# Side-chain substitutions in an antibody Fv against a bacterial virulence factor domain-containing protein

The site on this bacterial virulence factor domain-containing protein posed a problem of mixed chemistry. Its strands placed acidic and basic side chains among aliphatic and aromatic ones, so a binder had to cover nonpolar surface while leaving charged groups either paired or exposed to water.

Target sequence: MLYDRASCNHLNSRDTDLMAEYQILSWHEIPAQIRVKDDEGRVQFELSPRFQEKIDEEAMKRGLAGSDEYLEGWKWGKKVQREGSAKEVAEALRQELEAAFEQ

Starting Fv: VH: QVQLQQSGAEVMKPGASVKISCKGTGYTSTINSVEWVKQRPGHGLERIGEIILIYGFANYNEKFRGKATFTADKSSKTAYMQLSSLTSEDSAVYYCARPASEDLTEWYWGQGTSVTVSS VL: DVLMTQTPLSLPVSLGDQASISCRSSQSNKRLKNNKNVEWYLQKPGQSPKLLIYKVSNRESGVPDRFSGSGSGTDFTLKISRVEAEDLGVYYCFQDLNFTLTFGGGTKLEIK

The predicted pose of the binder on its target:
């Protein structure tokens, strides 16, 4: 699915028909992956490697490395609706989560 | 092109466990999910759950919690499903499936693994 | 849990007949009300399912134009305008709803 959608009528380039729903895969509070769907399909991808590195650090700190308790920390978050195509929402979420990591 | 190769047919006794493999080739750069699907005549296709290989994270259909256990070897891109405490209701063809692309609008399927549980 | 109810379970036909297969989802996505993530598959004996129709109505490459899909919301239909011998097998509908894959129970298309 690409951003090259053509409109058959002249309407706003972004209009009210573009809604997406997403979930964030996290280990406890640390995000790692995003999945986003709209009426046409879905997109799923990893955040940058530093998120996994942070998860590994926190797991070591809690003494969970290599344990079943480590696996229990993974959870898909709540489903959230957001205006935009799946690809547009996915890119926006990537940028927001990457920026938040630096804070 | 993604190709999925599953392990061969299994004939098992009730109460045993079986482990089925699904090895992928023709890599996608961003998709690491493998879905497991059960097909029994008269019941159609049932989703068992998914595993995300790079995390080892499994998410099960509640019906199969305790019956199925997913594991993965991310370096060989192989997913595994173990079925425990086998009964005749577990006799089925089991498929693995992966998305064809990042758009997730098409799926590649393994060839299926037949499990037969007989007394 | 989301269920896909597919009817009929068995569809005996003569070659050249029209065939119609229905699939109903027990739920819609109230947030994504025009969900088009619906597919139709044909499975022949000893083979894995093969995609025929994606996004409700689009034919996969190489699929004859005698196959057509339609529907919206919770109700979807596959039609075959003139059944040929190569069309025989079991048809499944498929939906990706709420990030969960669900399947119909199957319709066996067979000769009378």
């Amino acid at each position: 699915m690409l951003y090259d959608r053509a409109s058959c009528n002249h309407l706003n380039s972004r209009d009210t028909d573009l809604m997406a729903e997403y979930q964030i895969l996290s280990w406890h509070e640390i995000p790692a992956q995003i999945r986003v769907k709209d009426d046409e399909g879905r997109v799923q991808f990893e955040l940058s490697p530093r998120f996994q590195e942070k998860i590994d650090e926190e797991a070591m700190k809690r003494g969970l490395a290599g344990s079943d308790e480590y696996l229990e920390g993974w959870k898909w978050g709540k489903k959230v609706q957001r205006e935009g195509s799946a690809k547009e929402v996915a890119e926006a979420l990537r940028q927001e989560l990457e920026a938040a990591f630096e804070q | 092109q993604v190709q999925l190769q599953q392990s061969g047919a299994e004939v098992m006794k009730p109460g045993a466990s079986v482990k089925i493999s699904c090895k992928g080739t023709g890599y996608t750069s961003t998709i690491n999910s493998v879905e497991w699907v059960k097909q029994r005549p008269g019941h159609g296709l049932e989703r068992i759950g998914e595993i995300i290989l790079i995390y080892g994270f499994a998410n099960y259909n509640e019906k199969f919690r305790g019956k199925a256990t997913f594991t993965a070897d991310k370096s060989s891109k192989t997913a595994y499903m173990q079925l425990s405490s086998l009964t005749s209701e577990d006799s089925a063809v089991y498929y693995c499936a992966r998305p064809a692309s990042e758009d997730l609008t098409e799926w590649y399927w393994g060839q299926g693994t037949s499990v037969t549980v007989s007394s | 849990d989301v269920l896909m109810t597919q009817t009929p379970l068995s569809l005996p036909v003569s070659l050249g007949d029209q065939a119609s297969i229905s699939c109903r989802s027990s739920q819609s996505n109230k947030r994504l009300k025009n969900n088009k993530n619906v597919e139709w598959y044909l499975q022949k004996p000893g083979q894995s399912p093969k995609l025929l129709i994606y996004k409700v109505s689009n034919r996969e490459s190489g699929v004859p134009d005698r196959f057509s899909g339609s529907g919206s919301g919770t109700d979807f239909t596959l039609k075959i305008s003139r059944v040929e011998a190569e069309d025989l097998g079991v048809y499944y509908c498929f939906q990706d709803l709420n990030f969960t894959l669900t399947f119909g129970g199957g319709t066996k298309l067979e000769i009378k």

All structures and changes in binding were computed by a prediction model, and none was measured in the laboratory. Binder residues are marked HC (heavy chain) or LC (light chain), and unmarked residues belong to the target. Numbering is sequential along each chain. Every round began from the baseline, the best design up to that point.

## Round 1: HC p.Trp107Asp

Predicted affinity for the HC p.Trp107Asp variant fell sharply. The CDR-H3 tryptophan had only grazed Arg42, and the aspartate made no lasting target contact. HC Leu104 and LC Phe99 also lost their packing against Arg42, suggesting that the large ring had supported neighbouring interface residues. The starting design remained the baseline.

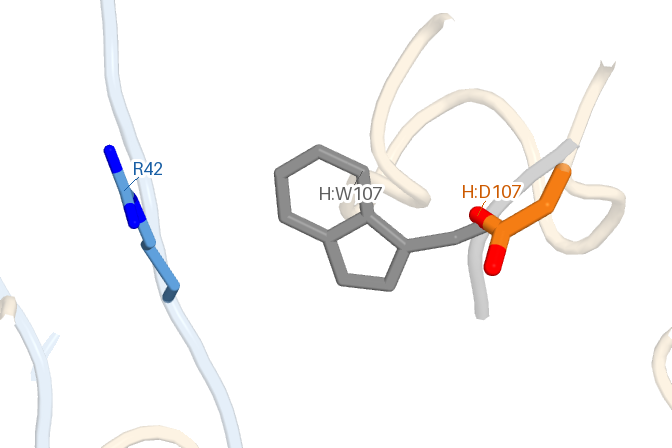
HC p.Trp107Asp near target Arg42, with the old side chain in gray, the new one in orange and the target in blue. The close-ups each come from a single predicted structure, whose polar contacts are dashed; some don't hold up in repeat predictions, and the text doesn't count them.

## Round 2: HC p.Pro99Leu

Introduced into this binder, HC p.Pro99Leu improved predicted binding. The CDR-H3 proline had no stable target contact, whereas leucine lightly touched Arg42 and Gln44. In CDR-H1, HC Ile31 gained a backbone hydrogen bond to Gln33 and packing against Phe45 and Glu46. Replacing the rigid proline may have let the heavy chain settle closer. The substitution was carried forward.

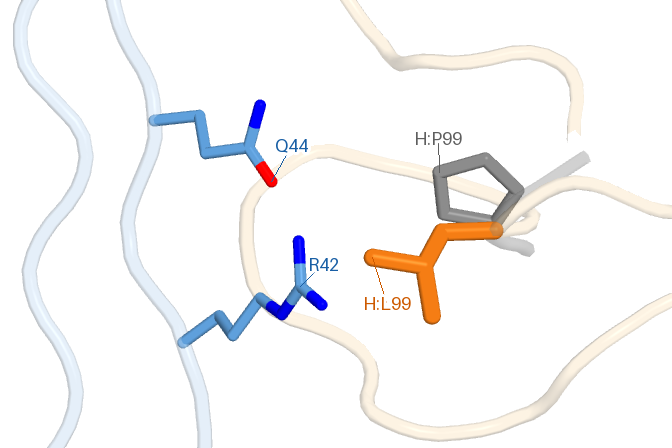
HC p.Pro99Leu with target Arg42 and Gln44.

## Round 3: HC p.Phe57Ser and HC p.Asn59Arg

The predicted effect of HC p.Phe57Ser with HC p.Asn59Arg was strongly negative. In CDR-H2, the phenylalanine had rested against Leu25, Trp74, Lys75 and Trp76, while serine reached only Trp74. Both asparagine and arginine merely brushed Trp76. Lost nonpolar coverage was a plausible cause, although this round could not separate the substitutions. Neither was kept.

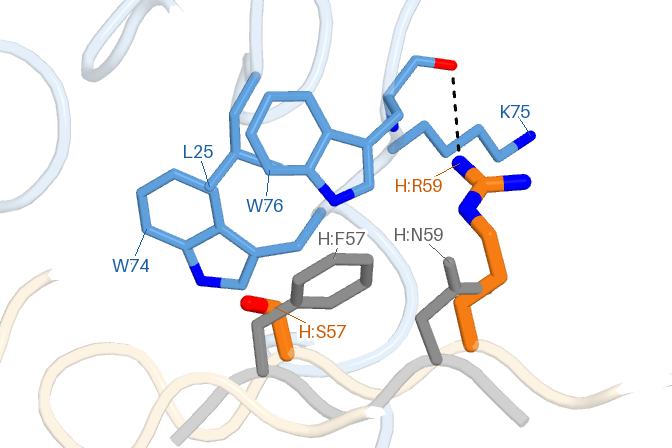
HC p.Phe57Ser and HC p.Asn59Arg with target Leu25, Trp74, Lys75 and Trp76.

## Round 4: HC p.Glu50Ile and HC p.Asp103Asn

With HC p.Glu50Ile and HC p.Asp103Asn, the modelled interaction was heavily disfavoured. Isoleucine removed the CDR-H2 salt bridge to Arg35, while the CDR-H3 substitution exchanged marginal contacts with Arg42 and Val43 for one with Met1. HC Ile31 and HC Ile52 also lost contacts, though HC Ile54 gained one. The broken charge pair seemed the likelier cause but was not isolated. The baseline stood.

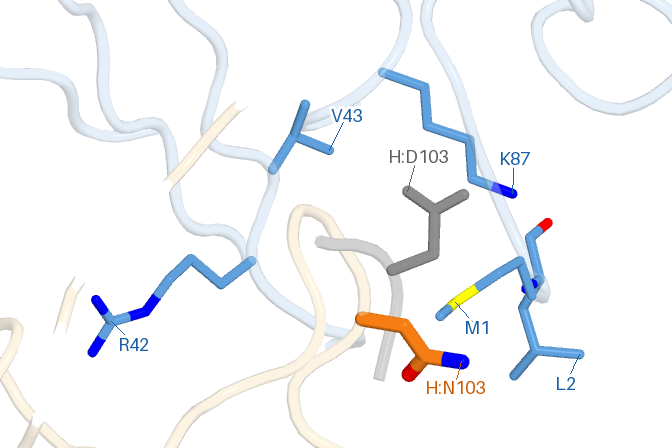
HC p.Asp103Asn with target Met1, Leu2, Arg42, Val43 and Lys87.

## Round 5: HC p.Ser101Asn and LC p.Asn98Ser

The model estimated that HC p.Ser101Asn with LC p.Asn98Ser boosted binding. Neither residue at HC position 101, in CDR-H3, steadily engaged the target. In CDR-L3, serine preserved the backbone hydrogen bond to Lys79 and added a hydrogen bond to Glu21. Its short hydroxyl side chain may have suited that carboxylate, but the gain belonged to the pair, and both entered the baseline.

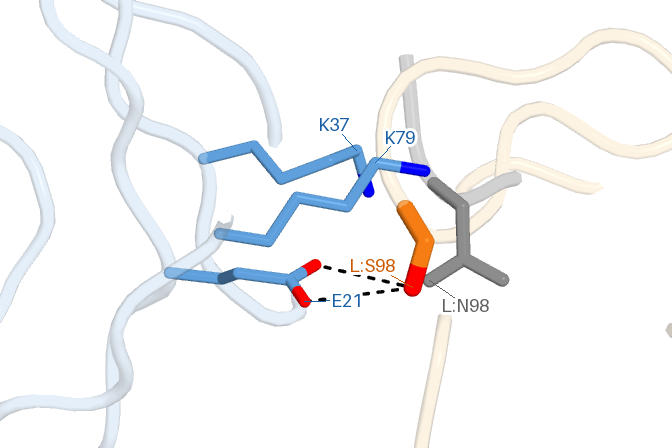
LC p.Asn98Ser with target Glu21, Lys37 and Lys79.

## Round 6: LC p.Leu32Phe

Within the binder, LC p.Leu32Phe left predicted affinity about the same. The CDR-L1 leucine had contacted Met19 and Glu21, whereas phenylalanine lay against Glu21, Lys37, Asp38 and Asp39. LC Arg31 traded packing against Met19 for a salt bridge to Glu21. Gains and losses apparently balanced, and leucine was retained.

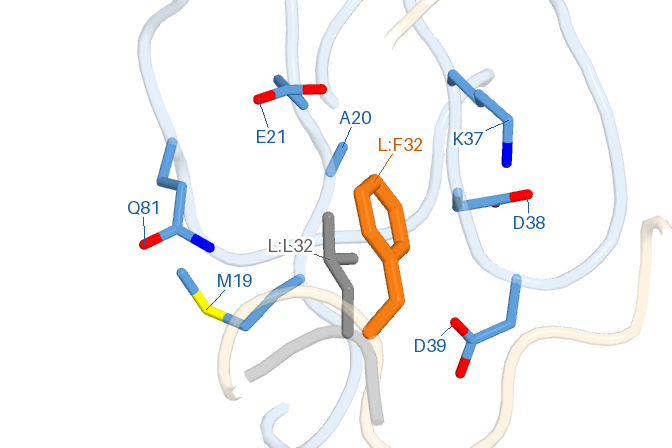
LC p.Leu32Phe with target residues including Met19, Glu21, Lys37, Asp38 and Asp39.

## Round 7: HC p.Ser33Thr and LC p.Leu32Phe

Predicted affinity for the variant combining HC p.Ser33Thr and LC p.Leu32Phe went down. In CDR-H1, serine had skimmed Arg35, and threonine instead hydrogen-bonded to Gln44. The phenylalanine covered Met19, Ala20 and Glu21. Elsewhere, LC Phe99 gained Arg42 and HC Asn59 lost Trp76. Because the LC substitution had been neutral alone, the threonine or the combination was probably responsible. Both were dropped.

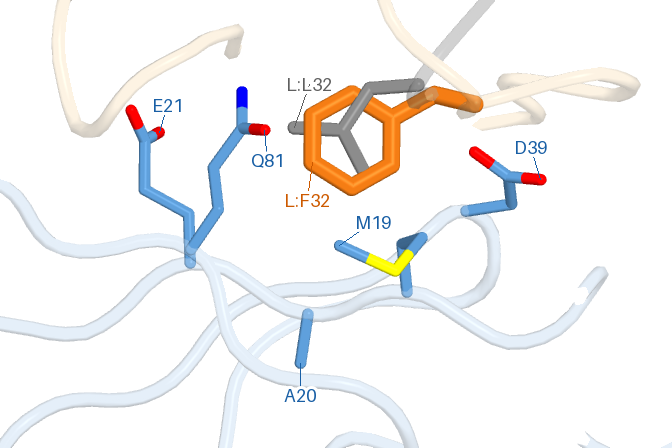
LC p.Leu32Phe with target Met19, Ala20, Glu21, Asp39 and Gln81.

## Round 8: HC p.Phe57Lys and LC p.Arg31Asn

Introduced together, HC p.Phe57Lys and LC p.Arg31Asn were a major setback for predicted binding. Lysine kept only Trp74 of the ring's four partners, adding a hydrogen bond to its backbone. In CDR-L1, asparagine replaced contact with Met19 and a salt bridge to Glu83 with packing and hydrogen bonds at Glu21 and Gln81. These polar gains apparently could not offset the losses, and the pair was discarded.

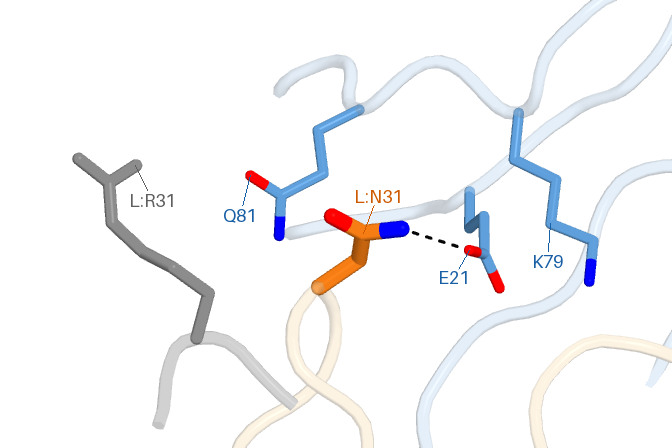
LC p.Arg31Asn with target Glu21, Lys79 and Gln81, the old binder superimposed on the new pose.

## Round 9: HC p.Phe57Gln and LC p.Lys36Arg

The effect of HC p.Phe57Gln with LC p.Lys36Arg on computed binding was negative. Glutamine still met Leu25 and Trp74 and hydrogen-bonded to Trp76, perhaps partly standing in for the ring. In CDR-L1, arginine kept the backbone hydrogen bond with Asp39 but lost lysine's packing and salt bridge with Glu40, despite carrying the same charge. Either substitution could have contributed, and neither was adopted.

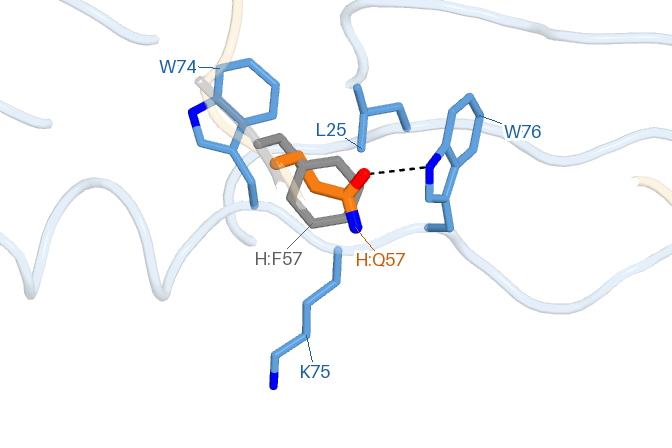
HC p.Phe57Gln with target Leu25, Trp74, Lys75 and Trp76.

## Round 10: HC p.Asp103Phe

With HC p.Asp103Phe, interaction with the target was predicted to be disfavoured. The CDR-H3 aspartate had no persistent contact in this baseline, whereas phenylalanine packed against Val43 and Lys87. HC Thr105 and LC Leu32 gained contacts too, so the contacts did not explain the decline. Aspartate was retained.

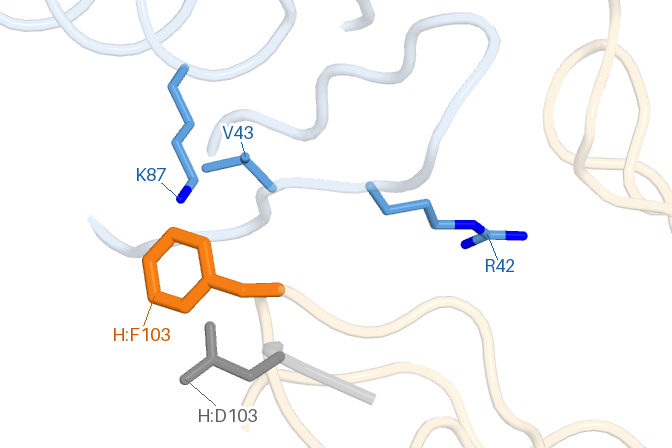
HC p.Asp103Phe with target Arg42, Val43 and Lys87.

## Round 11: HC p.Asn59Arg

The model estimated that HC p.Asn59Arg alone diminished binding. In this baseline, asparagine sat against Trp76, which arginine scarcely reached, and added light-chain packing did not compensate. The longer, cationic side chain may have fitted poorly between Trp76 and the like-charged Arg35. It may therefore also have contributed to the loss in round 3. The baseline was unchanged.

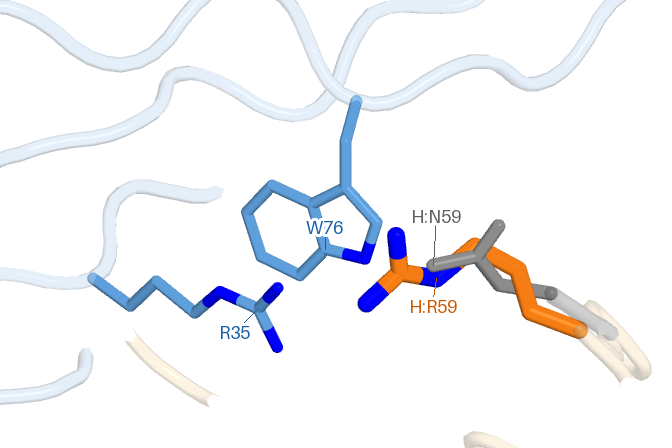
HC p.Asn59Arg with target Arg35 and Trp76.

## Round 12: HC p.Ile54Leu

Within the binder, HC p.Ile54Leu did not appreciably alter predicted affinity. This CDR-H2 leucine packed against Glu46, which isoleucine had only grazed. However, HC Tyr55 lost its hydrogen bond to that glutamate, and LC Lys36 lost packing against Glu40. The exchange appeared even and was not carried forward.

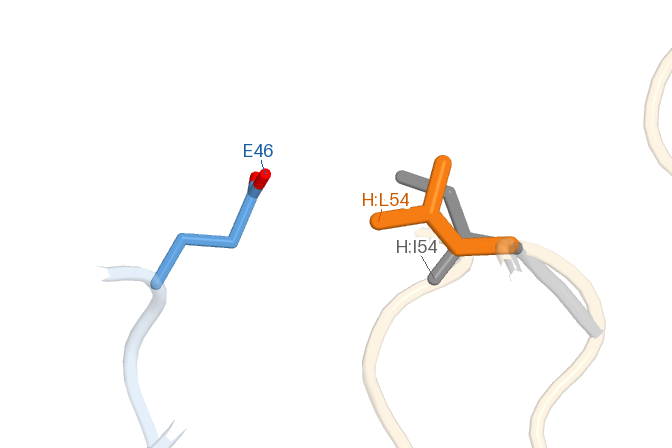
HC p.Ile54Leu with target Glu46.

## Round 13: HC p.Phe57Ile and LC p.Phe99His

Predicted affinity for the variant carrying HC p.Phe57Ile and LC p.Phe99His dropped steeply. Isoleucine held Leu25 and Trp74 but lost Lys75 and Trp76. In CDR-L3, phenylalanine had spanned Glu21 to Gln23 and Arg35 to Lys37. Histidine packed against only the second stretch, while hydrogen-bonding to the Glu21 backbone. Both replacements covered less of the target, so both may have contributed. Neither was kept.

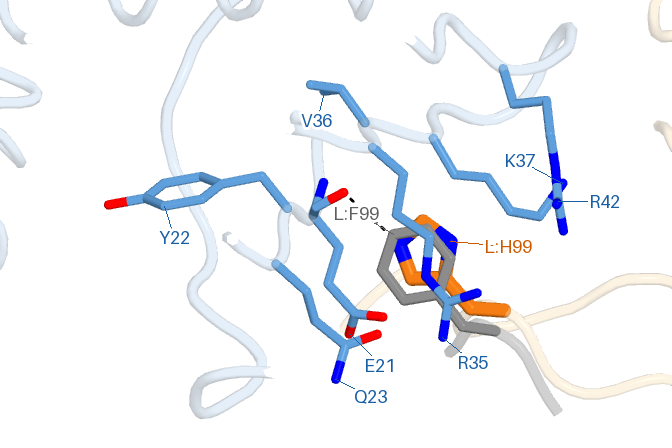
LC p.Phe99His with target Glu21, Tyr22, Gln23, Arg35, Val36, Lys37 and Arg42.

## Round 14: HC p.Phe57Lys

Introduced alone, HC p.Phe57Lys was a severe setback for modelled binding. Lysine retained Trp74 but lost Leu25, Lys75 and Trp76, and HC Asn59 also lost its packing against Trp76. This isolated the position and suggested that a flexible, charged chain could not replace a flat ring on the largely nonpolar patch. Phenylalanine stayed.

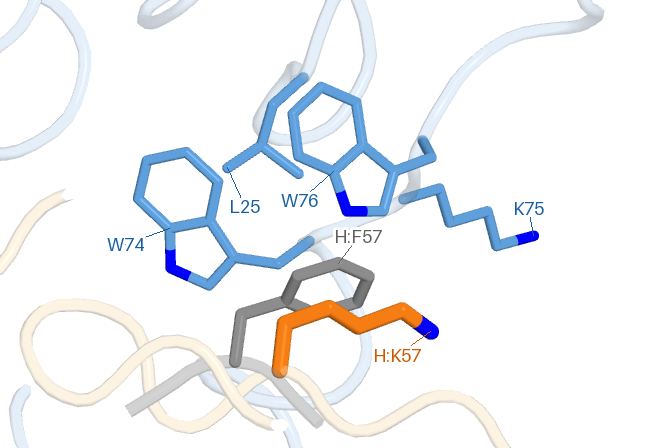
HC p.Phe57Lys with target Leu25, Trp74, Lys75 and Trp76.

## Round 15: HC p.Ile54Met

The effect of HC p.Ile54Met on predicted binding was neutral. Like isoleucine, methionine made only glancing contact with Glu46. Together with the leucine result, this suggested a peripheral position tolerant of similarly sized nonpolar residues. The baseline kept isoleucine.

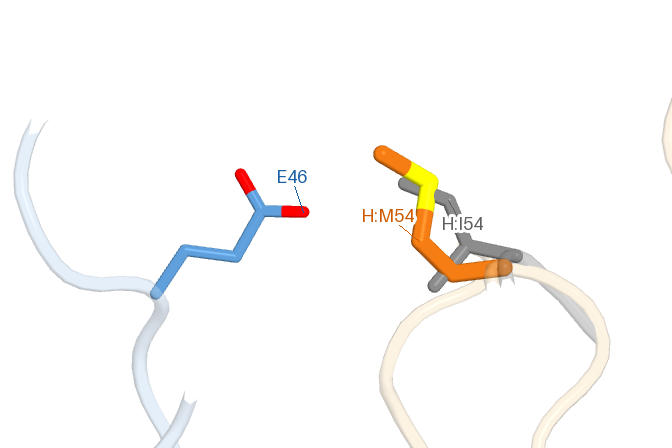
HC p.Ile54Met with target Glu46.

## Round 16: LC p.Phe99Glu and LC p.Leu101Gln

With LC p.Phe99Glu and LC p.Leu101Gln, the computed interaction was strongly disfavoured. In CDR-L3, the phenylalanine had bridged two target strands, and the leucine had brushed Arg42. The variant could not be placed reliably on the target, so its contacts were unknown. Replacing the ring with a carboxylate near Glu21 was a possible but untested cause. Both substitutions were discarded.

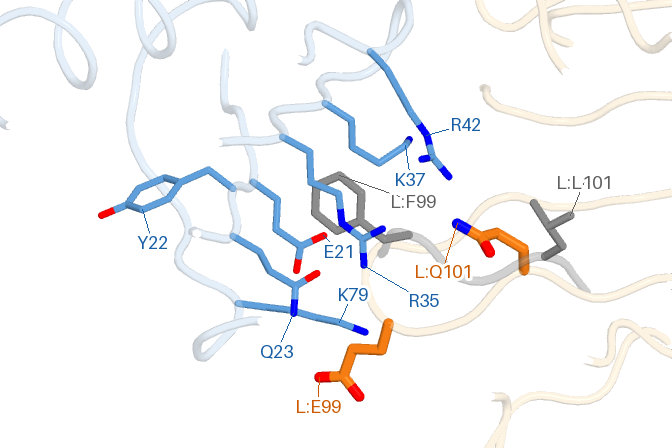
LC p.Phe99Glu and LC p.Leu101Gln, superimposed on the baseline pose, with target residues including Glu21, Arg35, Lys37 and Arg42.

## Final design: HC p.Pro99Leu, HC p.Ser101Asn and LC p.Asn98Ser

The best design overall was the baseline established in round 5. With these three substitutions, it was predicted to bind far better than the starting Fv, and its interface was modelled with confidence.

Final Fv: VH: QVQLQQSGAEVMKPGASVKISCKGTGYTSTINSVEWVKQRPGHGLERIGEIILIYGFANYNEKFRGKATFTADKSSKTAYMQLSSLTSEDSAVYYCARLANEDLTEWYWGQGTSVTVSS VL: DVLMTQTPLSLPVSLGDQASISCRSSQSNKRLKNNKNVEWYLQKPGQSPKLLIYKVSNRESGVPDRFSGSGSGTDFTLKISRVEAEDLGVYYCFQDLSFTLTFGGGTKLEIK

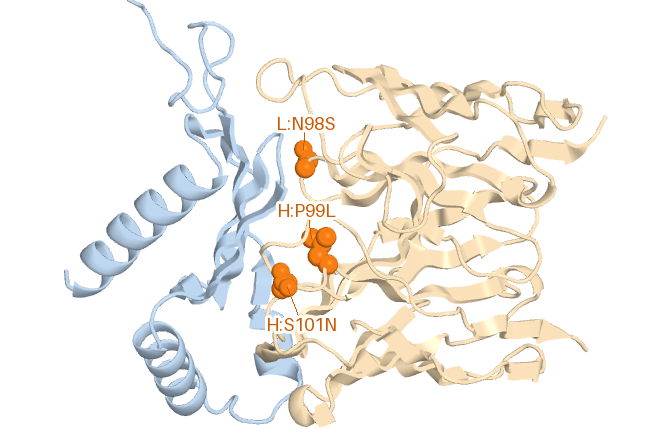
The final complex, with the target in pale blue, the binder in pale orange and the side chains that differ from the start as orange spheres.

## What the predictions favoured

The predictions favoured aromatic coverage of two surfaces. HC Phe57, flanked by HC Tyr55, HC Ile52 and the small, neutral HC Asn59, covered the patch formed by Leu25, Trp74 and Trp76. LC Phe99 lay across the strands bearing Glu21 and Arg35. Every variant lacking either phenylalanine fared worse, although only HC Phe57 was replaced alone.

Around these rings, the favoured design paired charges: HC Glu50 with Arg35, LC Asp96 with Arg42, LC Lys36 with Glu40, and LC Arg31 with Glu83. None of these pairs was tested in isolation. Leucine was preferred to proline at HC position 99, beside Arg42. Serine at LC position 98, hydrogen-bonded to Glu21, was favoured jointly with HC Asn101. HC position 54 accepted leucine or methionine, and LC position 32 accepted phenylalanine, without gain.

The predictions argued against lysine at HC position 57, arginine at HC position 59, phenylalanine at HC position 103 and aspartate in place of HC Trp107. The last two showed that added contact could accompany weaker predicted binding, and that a residue with little direct contact could still be worth preserving.